# Designing a small binder for an acyl-CoA thioesterase

An exposed strand edge offers backbone hydrogen bonds, but water competes for them, and a binder must also accommodate the nonpolar and charged side chains nearby. That is the problem at this site on an acyl-CoA thioesterase from unclassified Oscillospiraceae. The structures and binding effects described here may be plausible, but they are computed, not measured.

Target sequence: MTIEELLGIKEGEGGLHNFLGVHEVRIGNDGSVAVDMKITKDLLNPRGMVHGGTISALCDIAIGCFHATKGEEAVALSSELHFFKPGLDGSTLTATVYERKKGHTICTFLIEVRDDNGRHVADGMYTTYKSQNSDNK

Starting binder: SDYDLDIEYSQDVDDPLILEYVQNIAHGLVRRLSNKPLGSERTRSLTFEDGTRVHIVATKDEDDDNKFHFKVDVERDDQ

Modelled complex:
């Protein structure tokens, strides 16, 4: 599904996911959530590698999508990422979210980023705070 | 909060994972519809890696602020 369909928002009601070209969300049979980002020249640093901050943004989008698949809204409290391999132009990065601990309010996740050649680009952990009174217009 | 949920599936669904996701989304949609006018509608879609697609249409009852109707369409990519 698209992120817009998952969130119940209008197409072009953009945000960071549109800027990064992140459109599709998948739910694995194990309950994991995956998103893809194609690396384009616009996402590169001067050395021809994707910025670590962009990978962090991809991970944040994936975490938000995970909560949305559960009918939840949440904000990140903390994150820690480790970068192992460069994200290269023309590759596709996949961020996959695994739930580590489901709390009533505080949730923790493992996240893994791989490219389309199976390279382990990054991994880490996120902690989120679930909203209790989520209003929308 | 105690709400009256009327969930209608377009076909029999026996997959516990799908049923759990539908229940979770339904509760989330109740929260979004609670402050909306009677008869308000919201939709959500889920797609699973096995090709299963789930479409949910939630409607706040036309007369009761605490009653919500869900039409759930499940399309399976069976082999």
């Amino acid at each position: 599904m698209t992120i817009e369909e998952l969130l119940g928002i209008k197409e072009g009601e953009g945000g960071l996911h549109n800027f990064l070209g992140v459109h599709e969300v998948r739910i694995g049979n194990d309950g994991s959530v995956a998103v893809d980002m194609k690396i384009t020249k616009d996402l590169l640093n001067p050395r021809g590698m994707v910025h670590g901050g962009t990978i962090s943004a991809l991970c944040d989008i994936a975490i938000g999508c995970f909560h949305a698949t559960k009918g939840e809204e949440a904000v990140a409290l903390s994150s820690e990422l480790h970068f192992f391999k460069p994200g290269l132009d023309g590759s596709t990065l996949t961020a996959t979210v695994y739930e580590r601990k489901k709390g009533h309010t505080i949730c923790t996740f493992l996240i893994e980023v791989r490219d389309d050649n199976g390279r382990h680009v990054a991994d880490g952990m996120y902690t989120t705070y679930k909203s209790q009174n989520s209003d929308n217009k | 909060s105690d709400y009256d949920l009327d969930i209608e599936y377009s076909q029999d669904v026996d997959d516990p994972l799908i049923l759990e996701y539908v229940q979770n989304i339904a509760h989330g949609l109740v929260r979004r519809l609670s402050n909306k006018p009677l008869g308000s509608e919201r939709t959500r879609s889920l797609t699973f890696e096995d090709g299963t697609r789930v479409h949910i249409v939630a409607t706040k009852d036309e007369d009761d602020d605490n009653k919500f109707h869900f039409k759930v369409d499940v399309e399976r990519d069976d082999q």

The 79-residue minibinder meets the target mainly through its first helix and second strand. Each variant is built on and compared with the template, the best design so far. Substituted residues always belong to the binder, and the residues they contact belong to the target.

## 1. Position 30

Q: Helix residue Val30 has no steady target contact. What does valine 30 to alanine do?

A: The variant ranks lower and has no reliable pose. Contacts do not explain this; valine may support the binder's own fold.

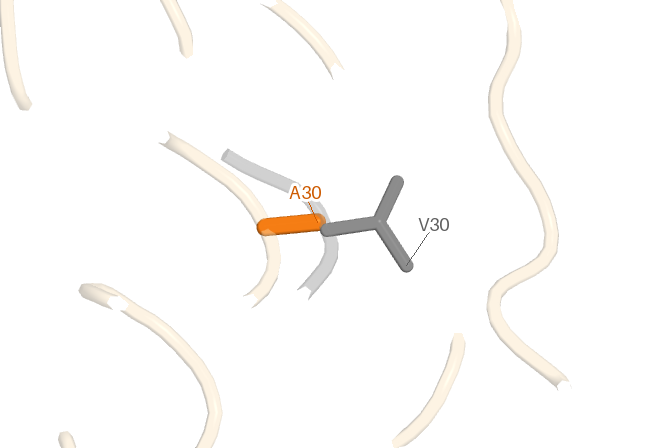
Valine 30 to alanine, with no target residue near enough to draw; close-ups show old side chains gray, new ones orange and target residues blue. These views use one predicted model apiece and draw its polar contacts as dashes; the description keeps to bonds found in a majority of the models.

## 2. Position 45

Q: Strand residue Ser45 grazes Met1, Glu5 and Leu6. How does serine 45 to tyrosine fare?

A: Predicted binding is reduced, and placement becomes uncertain. The ring may be too bulky here.

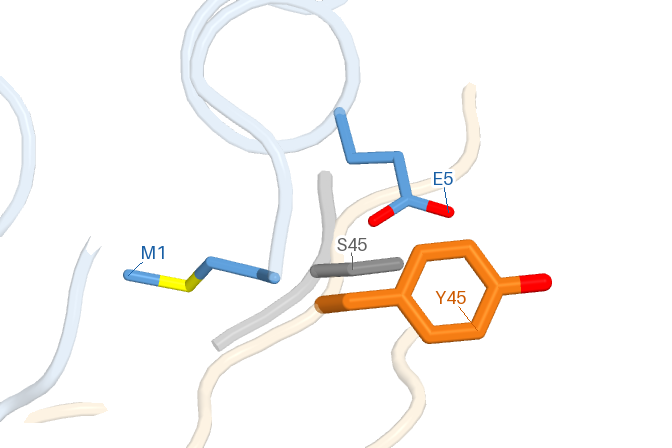
Serine 45 to tyrosine, beside target Met1 and Glu5.

## 3. Positions 17, 31, 48 and 49

Q: Leu17 touches Asn29, Arg31 bonds to Gly71's backbone, and Phe48 and Glu49 lie against Ile27. What follows from leucine 17 to valine, arginine 31 to phenylalanine, phenylalanine 48 to valine and glutamate 49 to lysine?

A: The combination underperforms in silico, without a dependable pose. Four contacting residues change, so none can be singled out.

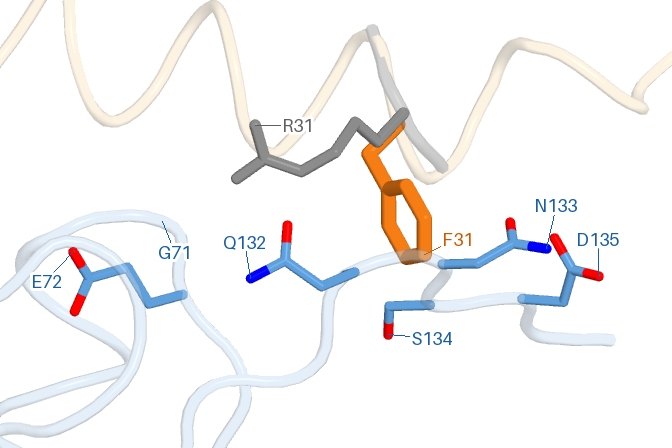
Arginine 31 to phenylalanine, overlaid on the template pose near target Gly71, Glu72 and Asn133.

## 4. Position 21

Q: Helix residue Tyr21 rests on Ile27, Thr69 and Lys70. What about tyrosine 21 to arginine?

A: This is a better predicted binder and becomes the template. Arg21 keeps the Lys70 contact and hydrogen-bonds to the backbone of target Gly31. Binder Leu17 also reaches that glycine, while Glu49 trades Ile27 packing for a bond to Asn29's backbone. These added polar links may explain the gain.

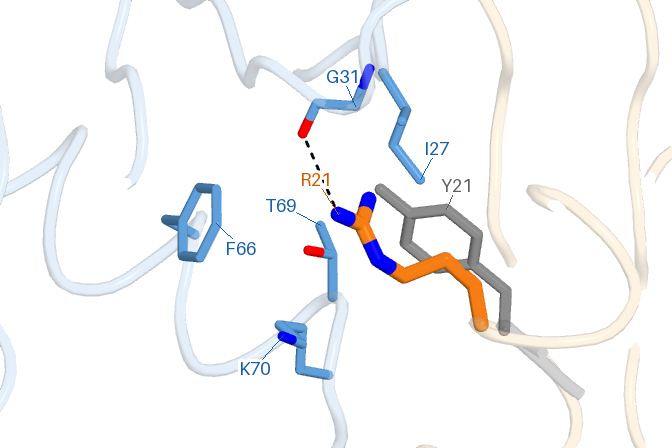
Tyrosine 21 to arginine, among target Ile27, Gly31, Thr69 and Lys70.

## 5. Position 48

Q: Strand residue Phe48 leans on Ile27. How does phenylalanine 48 to histidine compare?

A: It ranks far lower, with no trustworthy pose. A polar ring probably covers the nonpolar isoleucine poorly.

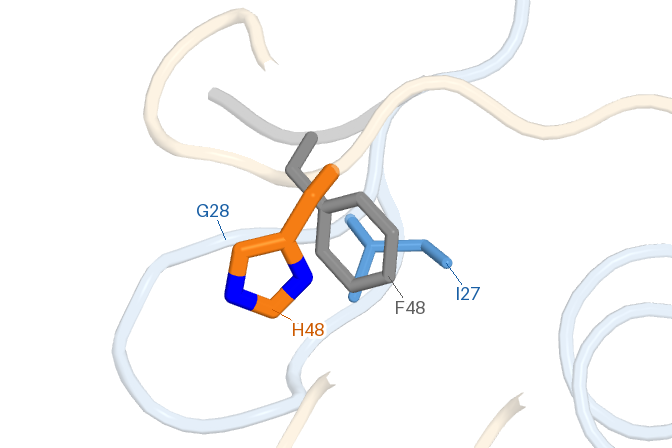
Phenylalanine 48 to histidine, overlaid on the template pose by target Ile27 and Gly28.

## 6. Position 47

Q: Strand residue Thr47 touches Met1 and hydrogen-bonds to the backbones of Met1 and Ile27. What does threonine 47 to leucine bring?

A: Predicted binding is improved, and the substitution is carried forward. Leu47 gives up the Met1 hydrogen bond but keeps the Ile27 pairing and packs against Met1, Glu24 and Arg26. Broader coverage of their nonpolar portions likely outweighs the loss.

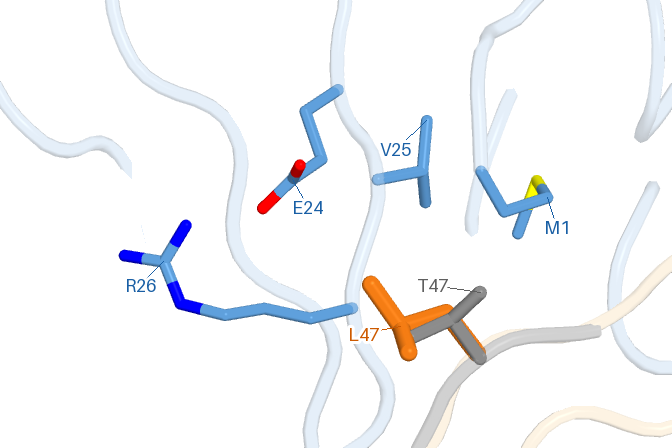
Threonine 47 to leucine, near target Met1, Glu24 and Arg26.

## 7. Position 46

Q: Strand residue Leu46 now sits against Ile27 and Thr69. What happens with leucine 46 to lysine?

A: The result is a much poorer predicted binder with an unresolved pose. Burying a charge in this largely nonpolar patch is probably costly.

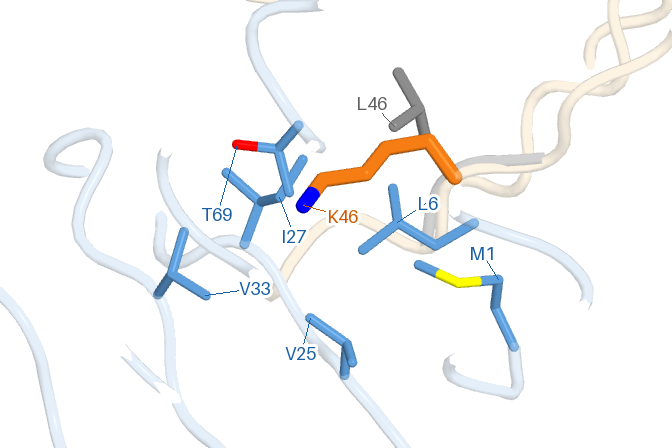
Leucine 46 to lysine, overlaid on the template pose near target Leu6, Ile27 and Thr69.

## 8. Position 10

Q: Loop residue Ser10 makes no lasting target contact. Does serine 10 to asparagine matter?

A: Predicted binding is essentially unchanged, so the template stays. Asparagine also remains clear of the target.

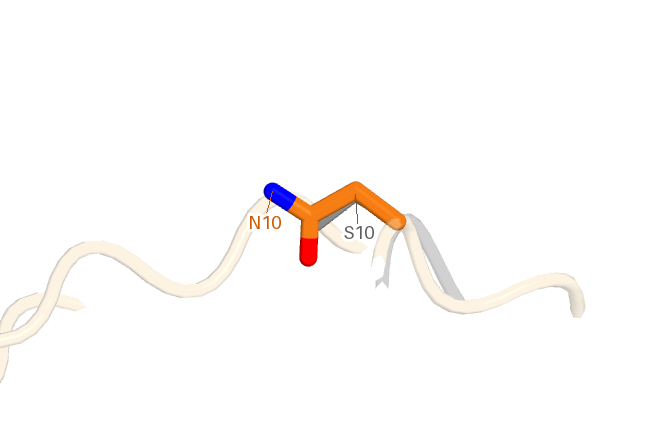
Serine 10 to asparagine, with no target residue close enough to draw.

## 9. Position 35

Q: Helix residue Asn35 has no regular partner on the target. What comes of asparagine 35 to lysine?

A: The variant ranks about level and is not kept. Lys35 forms a salt bridge with Asp135, but near the target's possibly mobile tail, this may be worth little.

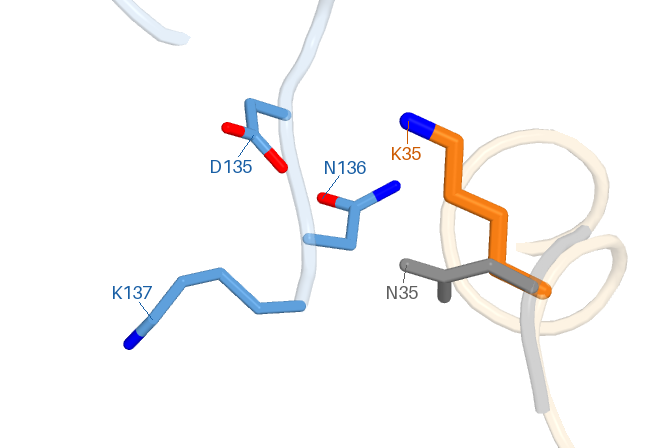
Asparagine 35 to lysine, near target Asp135, Asn136 and Lys137.

## 10. Position 45

Q: Ser45 now touches Glu5 and pairs with its backbone. How does serine 45 to valine perform?

A: It roughly matches the template, which stays. Val45 preserves the pairing and touches Met1. Binder Arg53 gains a salt bridge with Glu5, while Leu47 loses Glu24 and Arg26, so the changes may cancel.

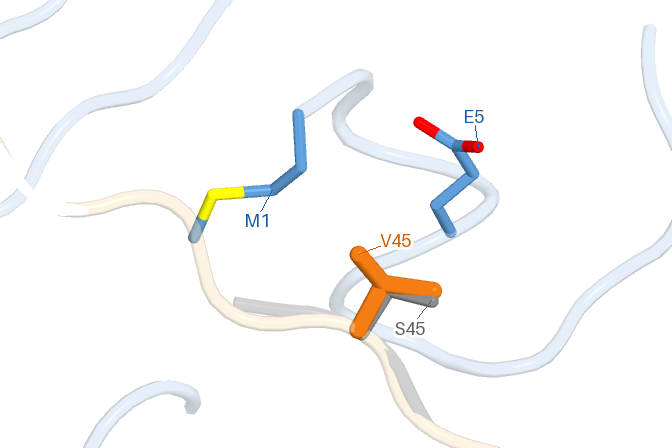
Serine 45 to valine, beside target Met1 and Glu5.

## 11. Position 20

Q: Helix residue Glu20 only brushes Lys102. What is the effect of glutamate 20 to leucine?

A: Predicted binding is sharply reduced, and no clear pose emerges. So faint a contact hardly explains this, although longer-range charge attraction may contribute.

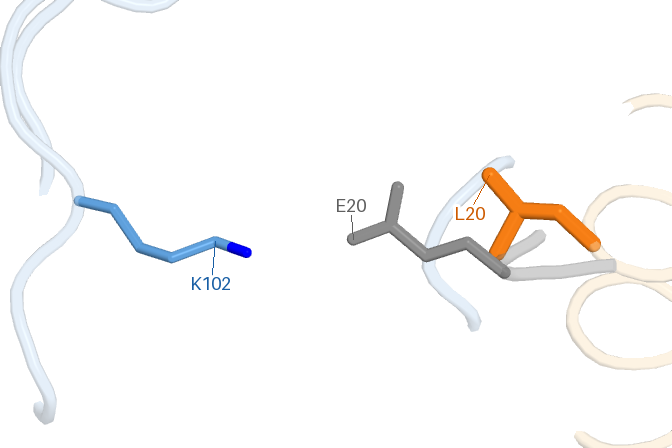
Glutamate 20 to leucine, near target Lys102.

## 12. Positions 35, 45, 46 and 47

Q: Asn35 lacks a steady contact, Ser45 pairs with Glu5, Leu46 touches Ile27 and Thr69, and Leu47 covers Met1, Glu24 and Arg26. What about asparagine 35 to histidine, serine 45 to leucine, leucine 46 to arginine and leucine 47 to valine?

A: Together they rank far lower and leave the pose uncertain. A charge at 46 is suspect, given the lysine result, but arginine is not tested alone.

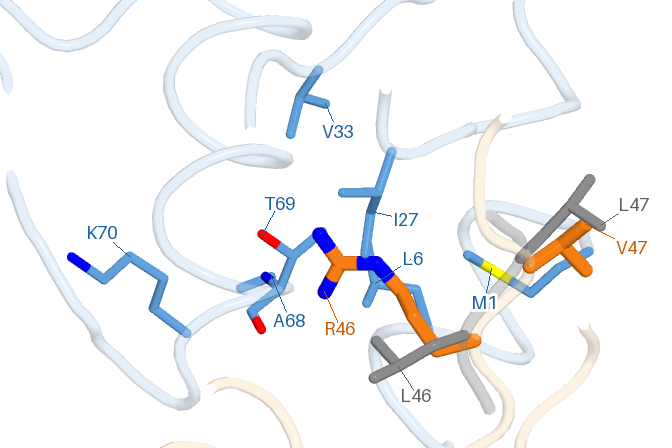
Leucine 46 to arginine and leucine 47 to valine, overlaid on the template pose near target Met1, Ile27 and Thr69.

## 13. Positions 21, 31, 32 and 49

Q: Arg21 now hydrogen-bonds to Gly31 and Thr69, Arg31 to Gly71, and Glu49 to Ile27 and Asn29, while Arg32 forms a salt bridge with Glu73. What follows from arginine 21 to serine, arginine 31 to lysine, arginine 32 to tyrosine and glutamate 49 to valine?

A: This variant underperforms heavily in silico, with no settled pose. Disturbing several polar links at once may be responsible.

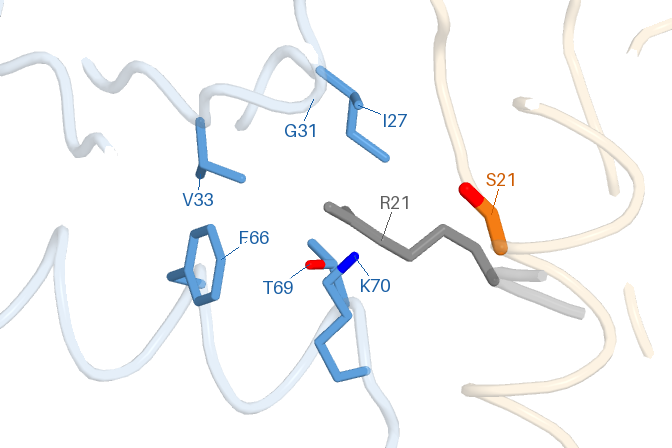
Arginine 21 to serine, among target Ile27, Gly31, Thr69 and Lys70.

## 14. Position 25

Q: Helix residue Ile25 presses against Thr69. How does isoleucine 25 to asparagine fare?

A: It is a far poorer predicted binder. Asn25 hydrogen-bonds to the backbones of Thr69 and Gly71, and binder Arg44 shifts from Leu7 and Gly8 to Leu6 and Ala68. The new bonds may not repay the cost of burying a polar amide.

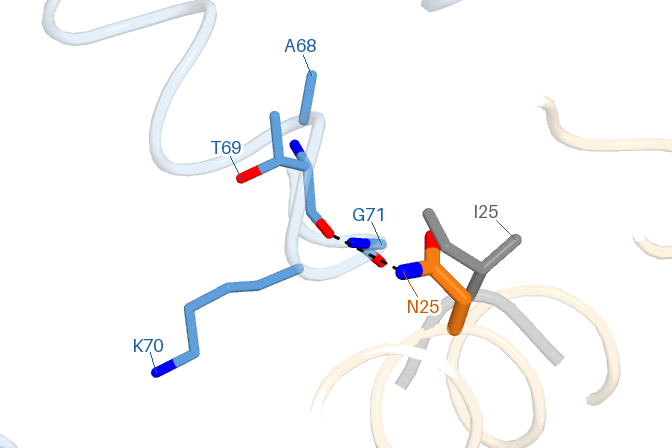
Isoleucine 25 to asparagine, near target Ala68, Thr69, Lys70 and Gly71.

## 15. Position 28

Q: The binder's Gly28, in the helix, scarcely meets Gly71. What does glycine 28 to histidine do?

A: The ranking holds about steady, and the template stays. His28 bonds to Gly71's backbone and touches Glu73, and binder Arg53 reaches Met1. However, Ile25 loses Thr69, perhaps offsetting these gains.

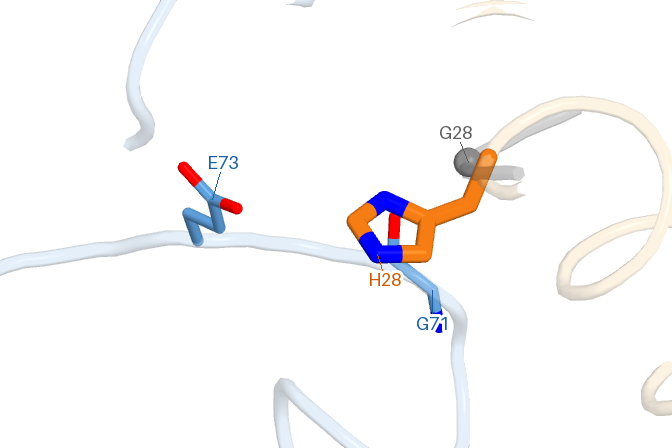
Glycine 28 to histidine, beside target Gly71 and Glu73.

## 16. Positions 21, 42, 45 and 58

Q: Arg21 contacts Ile27, Gly31, Thr69 and Lys70, and Ser45 pairs with Glu5; strand residues Arg42 and Ala58 have no steady target contacts. What about arginine 21 to histidine, arginine 42 to glutamate, serine 45 to valine and alanine 58 to glycine?

A: The variant outperforms the template in silico and replaces it. His21 packs against Ile27 and Thr69 without arginine's hydrogen bonds, Val45 keeps the Glu5 pairing, and Glu42 and Gly58 stay off the target. Binder Arg53 gains a salt bridge with Glu5, while Leu17 loses Gly31. Val45 alone was neutral, and no single substitution can be credited.

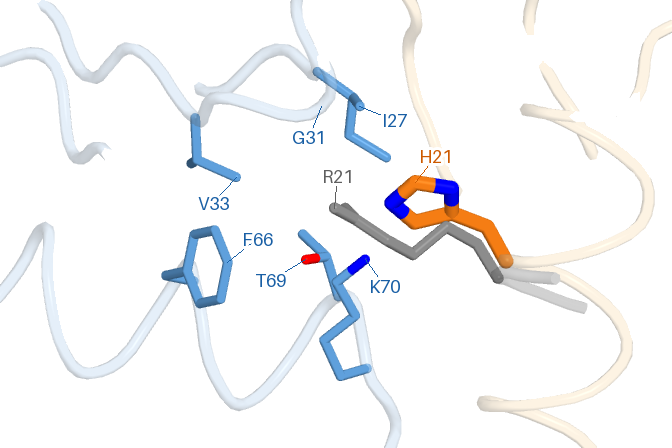
Arginine 21 to histidine, among target Ile27, Gly31, Thr69 and Lys70.

## 17. Position 44

Q: Strand residue Arg44 lies against Leu7 and Gly8, bonding to Leu7's backbone. What comes of arginine 44 to alanine?

A: Predicted binding is greatly reduced, and placement is unreliable. Alanine is probably too short to replace those contacts.

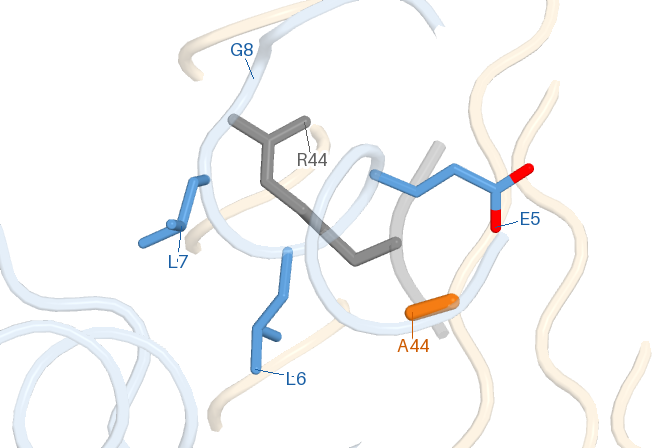
Arginine 44 to alanine, near target Leu6, Leu7 and Gly8.

## 18. Positions 25, 44, 49 and 50

Q: Ile25 touches Thr69, Arg44 holds Leu7, and loop residue Glu49 bonds to Ile27 and Asn29, while Asp50 has no steady contact. How do isoleucine 25 to serine, arginine 44 to phenylalanine, glutamate 49 to leucine and aspartate 50 to glutamate fare?

A: They rank far lower, without a convincing pose. Positions 25 and 44 each proved sensitive alone, but the blame here cannot be divided.

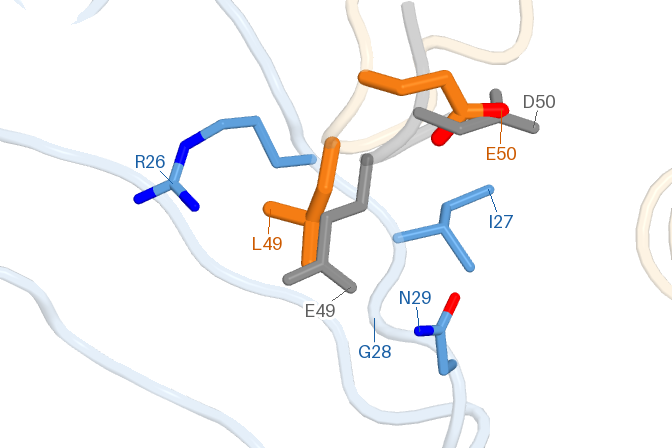
Glutamate 49 to leucine and aspartate 50 to glutamate, near target Arg26, Ile27, Gly28 and Asn29.

## What this target wants

Variant 16 is the overall best, ranking far above the start with a confidently predicted interface. It carries His21, Glu42, Val45, Leu47 and Gly58.

Final binder: SDYDLDIEYSQDVDDPLILEHVQNIAHGLVRRLSNKPLGSEETRVLLFEDGTRVHIVGTKDEDDDNKFHFKVDVERDDQ

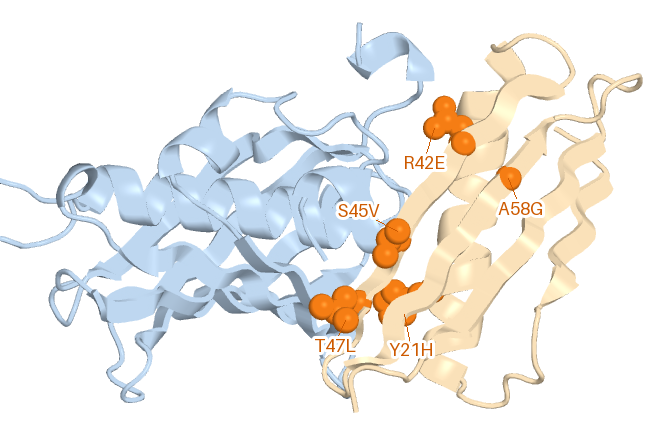
The final complex, with the target pale blue, the binder pale orange and side chains that differ from the start as orange spheres.

The predictions favor a binder strand whose backbone pairs with target Glu5 through position 45 and with Ile27 through 47 and 49. Nonpolar Ile25, Leu46 and Phe48 cover target Ile27 and Thr69, and Leu47 extends the packing to Met1, Glu24 and Arg26. Position 21 accepts arginine or, alongside other substitutions, histidine; position 45 suits compact serine or valine.

Around this core, the favored design keeps binder Arg44 against target Leu7, Arg31 at Gly71, and salt bridges from Arg32 to Glu73 and Arg53 to Glu5. Of these arginines, only Arg44 is tested alone.

The predictions argue against polar replacements at 25 and 48, positive charge at 46, tyrosine at 45 and shortening Arg44. They also favor keeping binder Glu20 and Val30 despite their scant contacts, whereas added peripheral bonds at 28 or 35 bring no clear predicted gain.